The binder covers a surface of the ribonuclease P protein component from a Thermotogaceae bacterium where helices and loops border a set of β-strands. Hydrophobic side chains lie among many lysines and arginines there. The binder is a 78-residue minibinder that faces this surface with its own strands and loops.

Target sequence: MKKHAFPKTQRLSKDSEFVQVLRRGKSIETPYFVLLYLENPYGNDRIGISVKKKFGNAVKRNRLKRWVREVFRTRGRRGKETGGAHFDMIILPRKKLSSRFEEMTFGEIAKPILECFEKVDRIARARDDAAHPILSE

Starting binder sequence: ENIIEKKEIETKNHIIFLFVTDSGYVYLIIYDKKKKDDDDSITFYEFDLDEDIIEEILSAIDLDGENIDFLKPYFKEN

Predicted complex (target, then binder):
């Protein structure tokens, strides 16, 4: 049986951790995804993926989850080697994706998935700017 | 997109979240406490609703949090 190449330290897998992101998190909206995120103290980002049954059959849902995990695992954390903010995240596919997902390749879906993570990286960079004087407001 | 209003109702078997964003979208997220370690523990719905209907939904969730069938007319179906 194949094992996931997605280590437990990067998975948001406990029910209480999901609830904390839902309860206290902020959101980012893109055309294909909503991403909820909450700062964590654990020194690395973690991601949970939820795909409702109406998105598609189990094969489709598991394929999307696998592709999200692959993009998350391989994305690289630009400018965040130590000391930066890290986030627990939940990524939720929007209805617009479900109508198109069957005909998309990994290469086609990887870009919008990566865009979600890049938006979070921009937020993380803004928090790291505490090491740079913020001259505005 | 920022969440400008968040409503949470916890019942015996569910935790229900309603999020209103500054773009006017409403997200309903239902967490099922009985579906441990299952990708079905979270159900996500999007509504394109005006603010008057959003306030009605929030009020109704407070009154009848165990019965969410009243949300059926608002569900978008594919």
């Amino acid at each position: 049986m194949k094992k996931h190449a997605f280590p437990k330290t990067q998975r948001l897998s406990k029910d209480s951790e999901f609830v904390q992101v839902l309860r206290r998190g902020k959101s980012i909206e893109t055309p294909y995804f909503v991403l909820l995120y909450l700062e964590n103290p654990y020194g690395n980002d973690r991601i949970g993926i939820s795909v409702k049954k109406k998105f598609g059959n189990a094969v489709k849902r598991n394929r999307l989850k696998r592709w999200v995990r692959e993009v998350f695992r391989t994305r690289g954390r630009r400018g965040k080697e130590t000391g930066g903010a890290h986030f627990d995240m939940i990524i939720l596919p929007r209805k617009k994706l479900s109508s198109r997902f069957e005909e998309m390749t990994f290469g086609e879906i990887a870009k919008p998935i990566l865009e979600c993570f890049e938006k979070v990286d921009r937020i993380a960079r803004a928090r790291d700017d505490a090491a740079h004087p913020i001259l505005s407001e | 997109e920022n969440i400008i209003e968040k409503k949470e109702i916890e019942t015996k078997n569910h935790i229900i979240f309603l999020f209103v964003t500054d773009s006017g979208y409403v997200y309903l997220i239902i967490y099922d406490k009985k579906k441990k370690d299952d990708d079905d523990s979270i159900t996500f719905y999007e509504f394109d609703l005006d603010e008057d209907i959003i306030e009605e939904i929030l009020s109704a969730i407070d009154l009848d949090g165990e019965n969410i069938d009243f949300l059926k007319p608002y569900f978008k179906e594919n």

All structures and binding outcomes here are computed by a model that assesses predicted interfaces, and none is measured. Each variant changes binder residues in the reference, the best design so far, and is compared with it. The first reference is the starting binder.

What does E1->N + I29->V do? The binder's terminal E1 lies against the like-charged target E29, and I29, in strand 3, rests on target L22. The pair is computed to be neutral and is not kept. N1 only grazes target S27, while V29 still reaches L22, so a slightly smaller hydrophobic side chain seems adequate there.

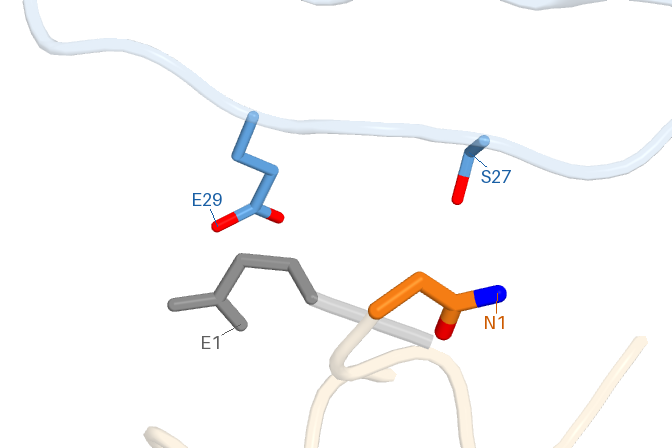
E1->N beside target S27 and E29, with the old side chain in gray, the new one in orange and target residues in blue. In every panel, a dashed line is a polar contact in that particular model; only those that persist from model to model count as bonds in the text.

How does E8->V + D37->H fare? E8, in strand 1, forms a salt bridge with target R23, and loop residue D37 sits near the like-charged target D15. Predicted binding stays about the same, and so does the reference. V8 hardly reaches R23, and H37 brushes target S13 and D15. Losing an attraction may offset losing a repulsion, or both may matter little.

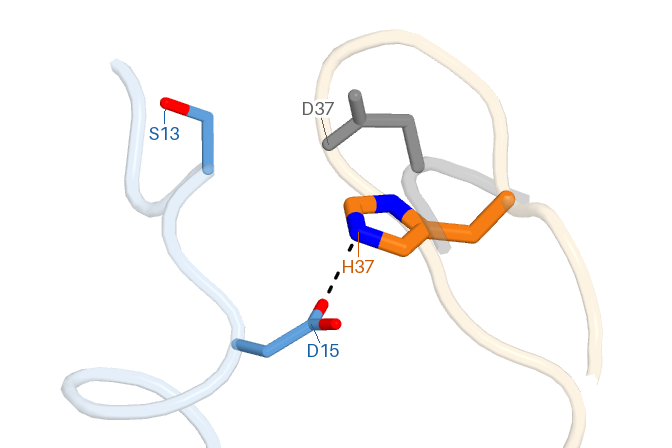
D37->H with target S13 and D15.

What follows from Y31->N + N78->D? Y31, in strand 3, hydrogen-bonds to target D15 and lies against D15 and V19, while terminal N78 skims target K95 and S98. The result is computed to be neutral, leaving the reference in place. N31 keeps the hydrogen bond and the V19 contact, which may explain why the ring can be spared. D78 makes no lasting contact.

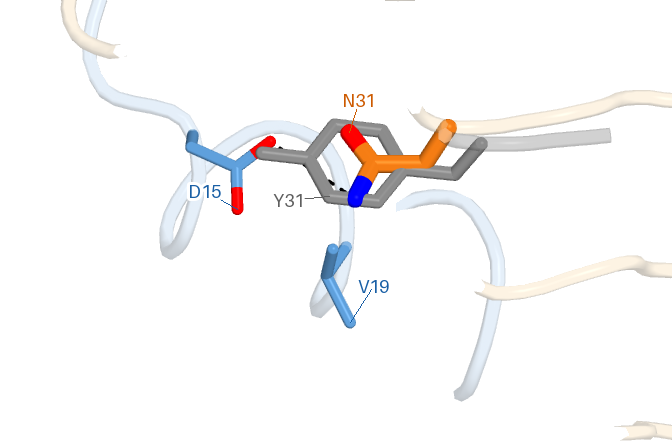
Y31->N with target D15 and V19.

What about Y31->E + N78->P, which replaces the same tyrosine on target D15 and V19 and the same loosely placed terminus? This variant is computed to be unfavorable and is dropped. The model finds no reliable bound arrangement, so new contacts cannot be read. Repulsion between E31 and target D15 is plausible, but the proline may also contribute.

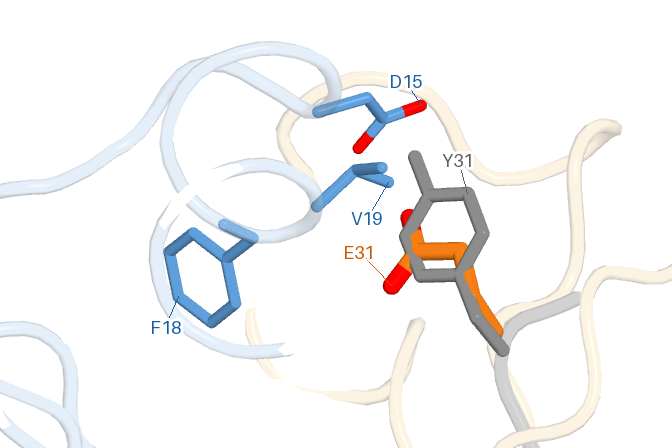
Y31->E with target D15, F18 and V19.

Where does I3->Y + E10->I lead? Loop residue I3 rests on target S27, and E10, in strand 1, pairs with target R23. The computed effect is negligible, and neither change is kept. Y3 barely meets target G25, and I10 barely meets R23, suggesting that both original contacts are peripheral.

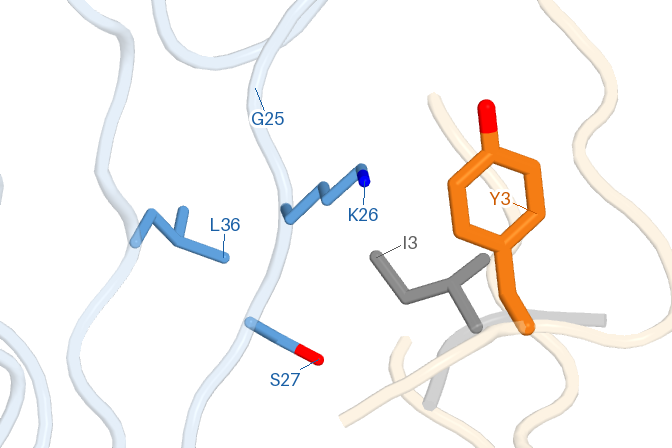
I3->Y with target G25, K26, S27 and L36.

What happens with I3->Q + F44->I? I3 touches target S27, while F44, in strand 4, covers target V34 and L92 and makes a backbone hydrogen bond to target K52. The variant is computed to be neutral, so the reference stands. Q3 has no steady partner, and I44 lies on target S50 and L92. The backbone bonds from binder positions 42 and 44 disappear, and the contacts do not explain why this costs so little.

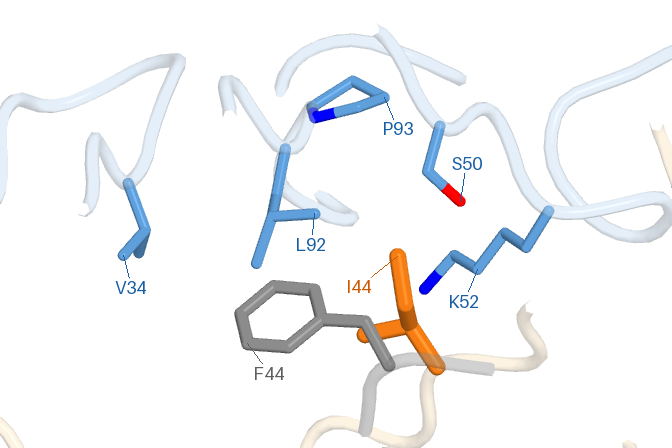
F44->I with target V34, S50, K52, L92 and P93.

How does the target receive E46->D + N78->Y? E46, in strand 4, forms a salt bridge with target R94, and N78 lightly touches target K95 and S98. Predicted binding hardly moves, and the pair is set aside. D46 keeps the bridge and adds a hydrogen bond to the K95 backbone, while Y78 finds no stable contact. Either acid appears able to serve R94.

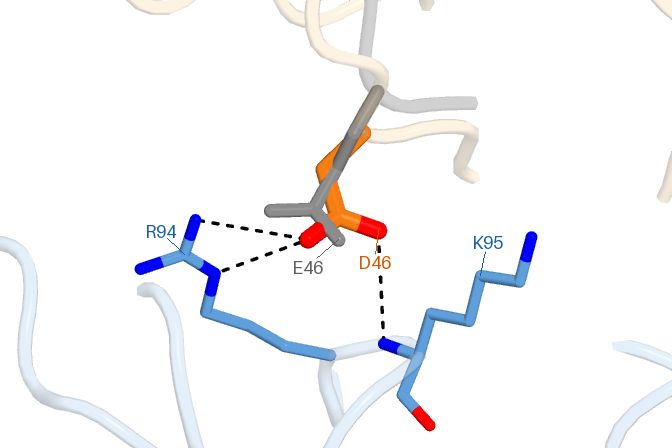
E46->D with target R94 and K95.

What comes of Y31->F + F44->M? Y31 hydrogen-bonds to target D15 beside V19, and F44 sits on target V34 and L92. The pair is computed to be favorable and becomes the reference. F31 gives up the hydrogen bond but extends its contacts to target F18 and L22. M44 keeps V34, L92 and the backbone bond to target K52, and also reaches target R94. Binder I42 gains target L92, and binder T43 gains K52. A less polar ring and a flexible methionine probably fit the hydrophobic patch more closely, though their shares cannot be separated.

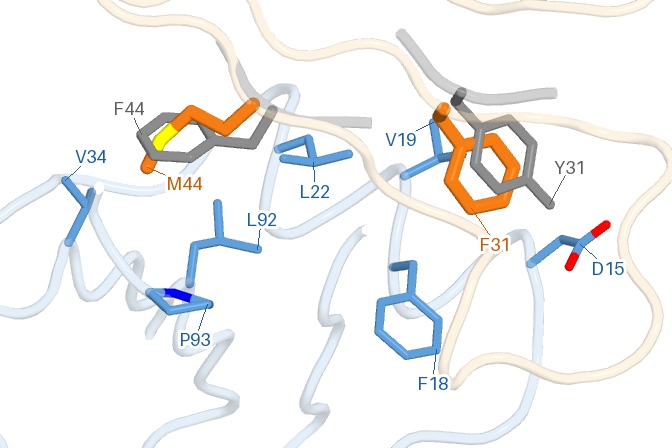
Y31->F + F44->M with target D15, F18, V19, L22, V34 and L92.

What is the effect of D38->N + E46->I? In the new reference, loop residue D38 touches target F18, and E46 binds target R94 through a salt bridge and the K95 backbone through a hydrogen bond. The outcome is computed to be unfavorable, and the variant is discarded. N38 only brushes target S13, while I46 lies on R94 without either polar interaction. Losing the acid beside that arginine is a likely cost, though the lost F18 contact may count too.

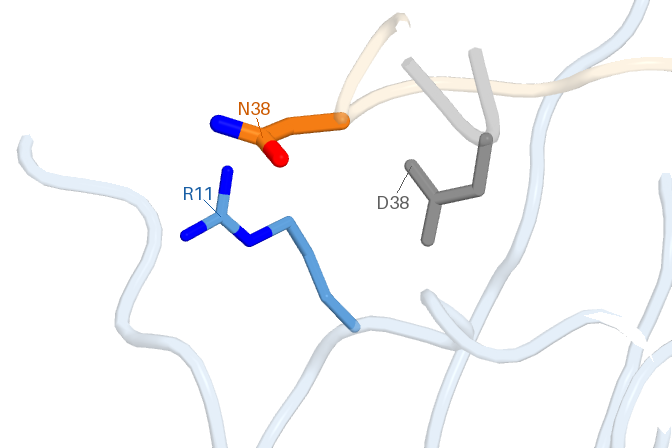
D38->N near target R11, with the old binder laid onto the new pose.

How does I3->L + D39->N compare? I3 now only grazes target S27. Loop residue D39 has salt bridges to target K65 and R69 and a backbone hydrogen bond to target S50. The changes are computed to be neutral and are not carried forward. L3 remains marginal, and N39 keeps the backbone bond and the K65 contact without the bridges. The charge at 39 therefore seems dispensable here.

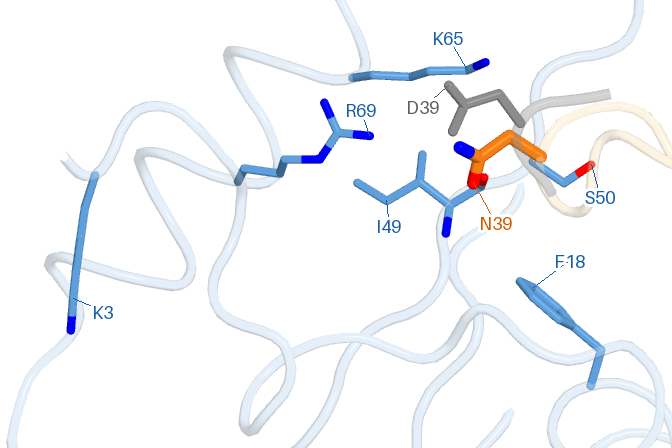
D39->N with target F18, I49, S50, K65 and R69.

What does Y27->F + D39->L bring? Y27, in strand 3, hydrogen-bonds to target E29 and R94 and rests on target V34, while D39 pairs with target K65 and R69. Computed to be unfavorable, this variant is left behind. F27 touches the same residues but has no hydroxyl for hydrogen bonding. L39 keeps the bond to target S50 and lies on target I49. Since N39 does without the salt bridges, the missing hydroxyl or a leucine in polar surroundings is the likelier cost.

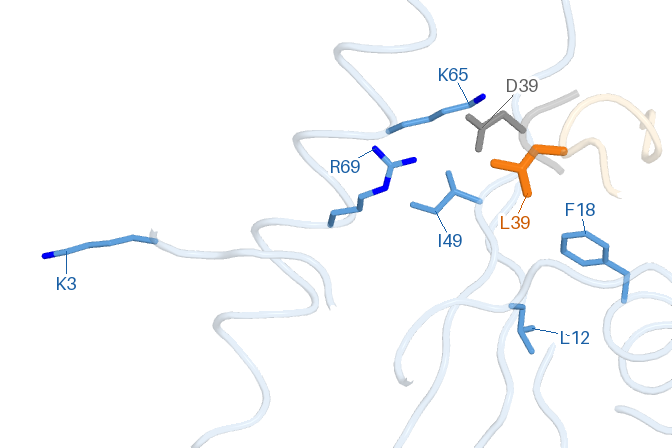
D39->L with target L12, F18, I49, K65 and R69.

What results from M44->F + E46->G? M44 lies across target V34, L92 and R94 with a backbone bond to target K52, and E46 engages target R94 and K95. The combination is computed to be unfavorable, so M44 and E46 stay. F44 retains only V34 and L92, and G46 makes no steady contact. Removing the acid again accompanies a predicted loss, but the restored phenylalanine, or glycine loosening the strand, could share the blame.

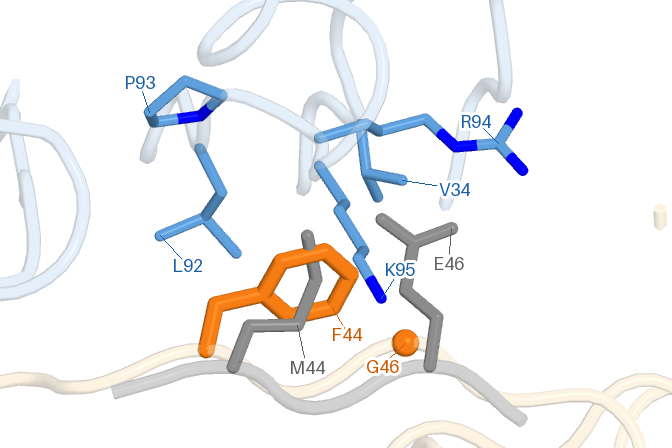
M44->F + E46->G with target V34, L92, P93, R94 and K95.

How does D39->E + S41->G turn out? D39 links to target S50, K65 and R69, and its loop neighbor S41 just reaches S50. The model computes little difference, and the reference holds. Neither new residue keeps a lasting contact, even though E39 is still acidic. This again suggests that the salt bridges at 39 contribute little.

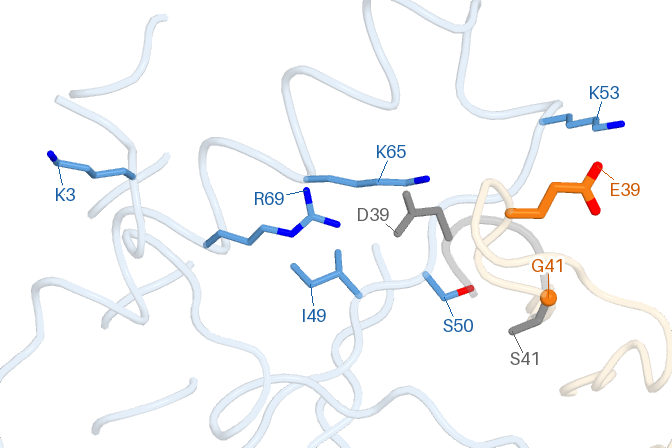
D39->E + S41->G with target I49, S50, K53, K65 and R69.

What happens under E8->M + I42->Y? E8 pairs with target R23. I42, in strand 4, sits among target F18, L22, S50, I90 and L92 and bonds to S50 through its backbone. The variant is computed to be strongly unfavorable and is rejected. No dependable bound structure emerges. Because an earlier variant tolerates valine at 8, the likelier cause is a tyrosine too bulky and polar for the pocket around 42.

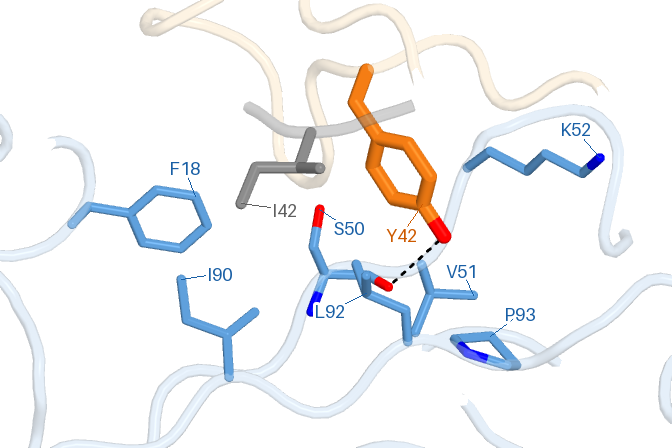
I42->Y with target F18, S50, V51, K52, I90 and L92.

What does E1->M + D38->P do? E1 is close to the like-charged target E29, and D38 touches target F18. These changes are computed to be favorable, and both enter the reference. M1 lies against E29 without repulsion, while P38 contacts target S13 as well as F18. Proline may steady the loop against the target. Charge removal alone seems an incomplete explanation, since the variants with asparagine at 1 or 38 bring no predicted gain.

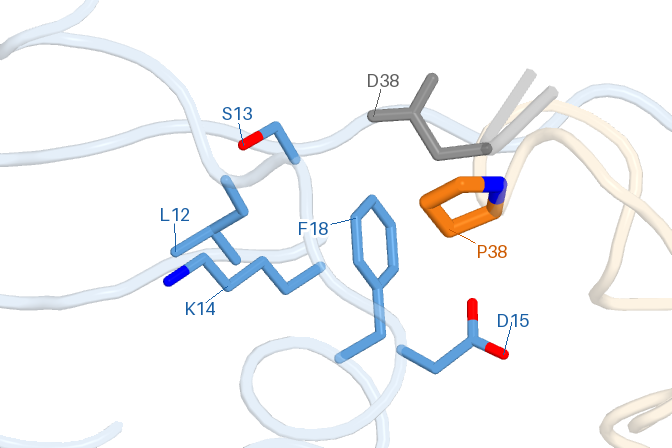
D38->P with target L12, S13, K14, D15 and F18.

Where does K6->R + N78->Q lead? K6, in strand 1, only skims target L22, R23 and G25, and N78 has no steady partner. The result is computed to be favorable, making this the reference. R6 hydrogen-bonds to the backbone of L22 and G25 and lies against R23. Arginine's branched end probably suits the carbonyls exposed where this target helix ends. Q78 makes a backbone bond to target K52 and rests on target K95, and binder S23 gains a hydrogen bond to target E29. Either change could account for the gain.

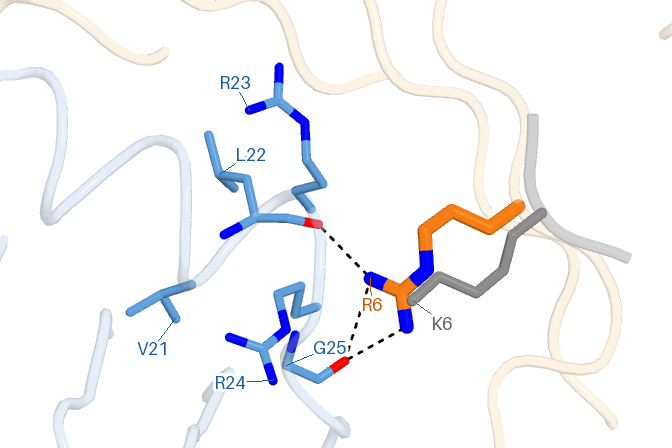
K6->R with target V21, L22, R23, R24 and G25.

How does Y25->W + I42->T fare? Y25, in strand 3, rests on target E29, and I42 fills the pocket formed by target F18, L22, I90 and L92 beside S50. The pair is computed to be strongly unfavorable and is not kept. W25 barely reaches target E29 and R94. T42 keeps its backbone bond and contact with S50 but loses the hydrophobic walls, probably because threonine is too small and polar.

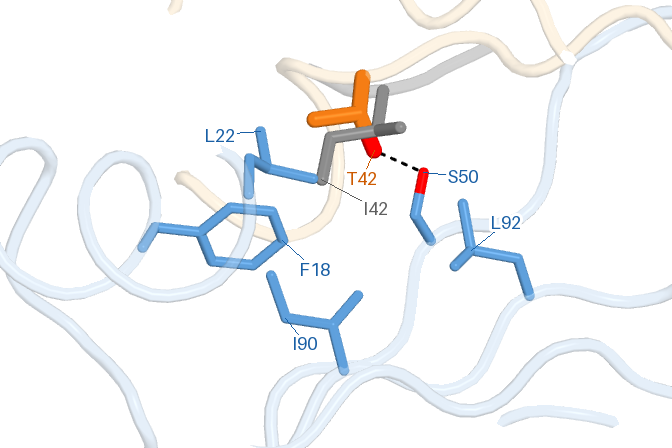
I42->T with target F18, L22, S50, I90 and L92.

And what of K36->D + I42->T? Loop residue K36 has no steady target contact, while I42 occupies that same pocket. This too is computed to be strongly unfavorable, and the reference remains. D36 stays clear of the target, and T42 again touches only target S50. The same large loss with different accompanying changes points to the threonine, although it is never tested alone.

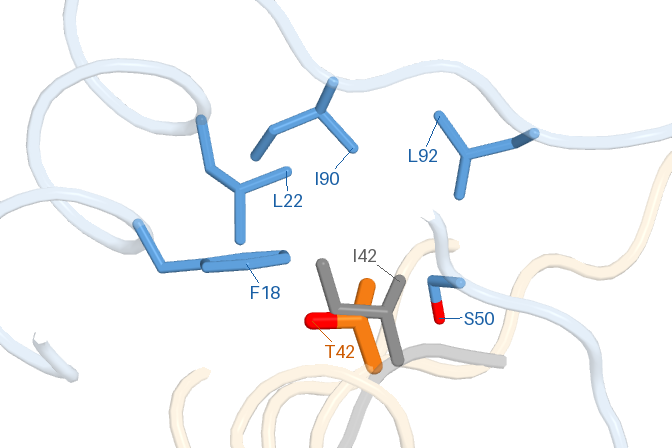
I42->T, from the variant with K36->D, beside target F18, L22, S50, I90 and L92.

The best design overall carries E1->M + K6->R + Y31->F + D38->P + F44->M + N78->Q. It is computed to be much more favorable than the start, and its interface is predicted with confidence.

Final binder sequence: MNIIERKEIETKNHIIFLFVTDSGYVYLIIFDKKKKDPDDSITMYEFDLDEDIIEEILSAIDLDGENIDFLKPYFKEQ

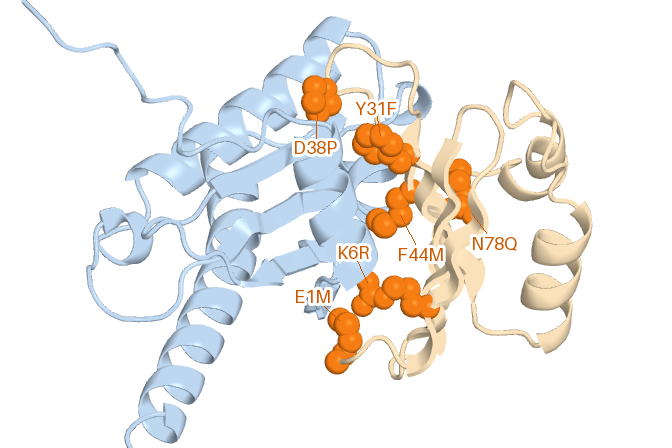
The final complex, with the target in pale blue, the binder in pale orange and side chains that differ from the start as orange spheres.

The predictions favor a binder that fills the target's hydrophobic patch and pairs with its backbone at S50 and K52. The clearest preference is for isoleucine at binder position 42, among target F18, L22, I90 and L92. Around it, they favor phenylalanine at 31 against target V19 and L22, together with methionine at 44 across target V34 and L92. At the rim, they favor an acid at 46 for target R94, tyrosine at 27 for target E29, and arginine at 6 for the target backbone at L22 and G25. Methionine at 1, proline at 38 and glutamine at 78 complete the favored set, though all these preferences rest on paired changes.

The predictions argue against a small polar or bulky aromatic residue at 42, and more tentatively against an acid at 31 facing target D15, leucine at 39, or removing the acid at 46. Salt bridges from binder positions 8, 10 and 39 appear optional, so on this basic surface the model favors close hydrophobic fit and well-placed polar contacts over charge pairing alone.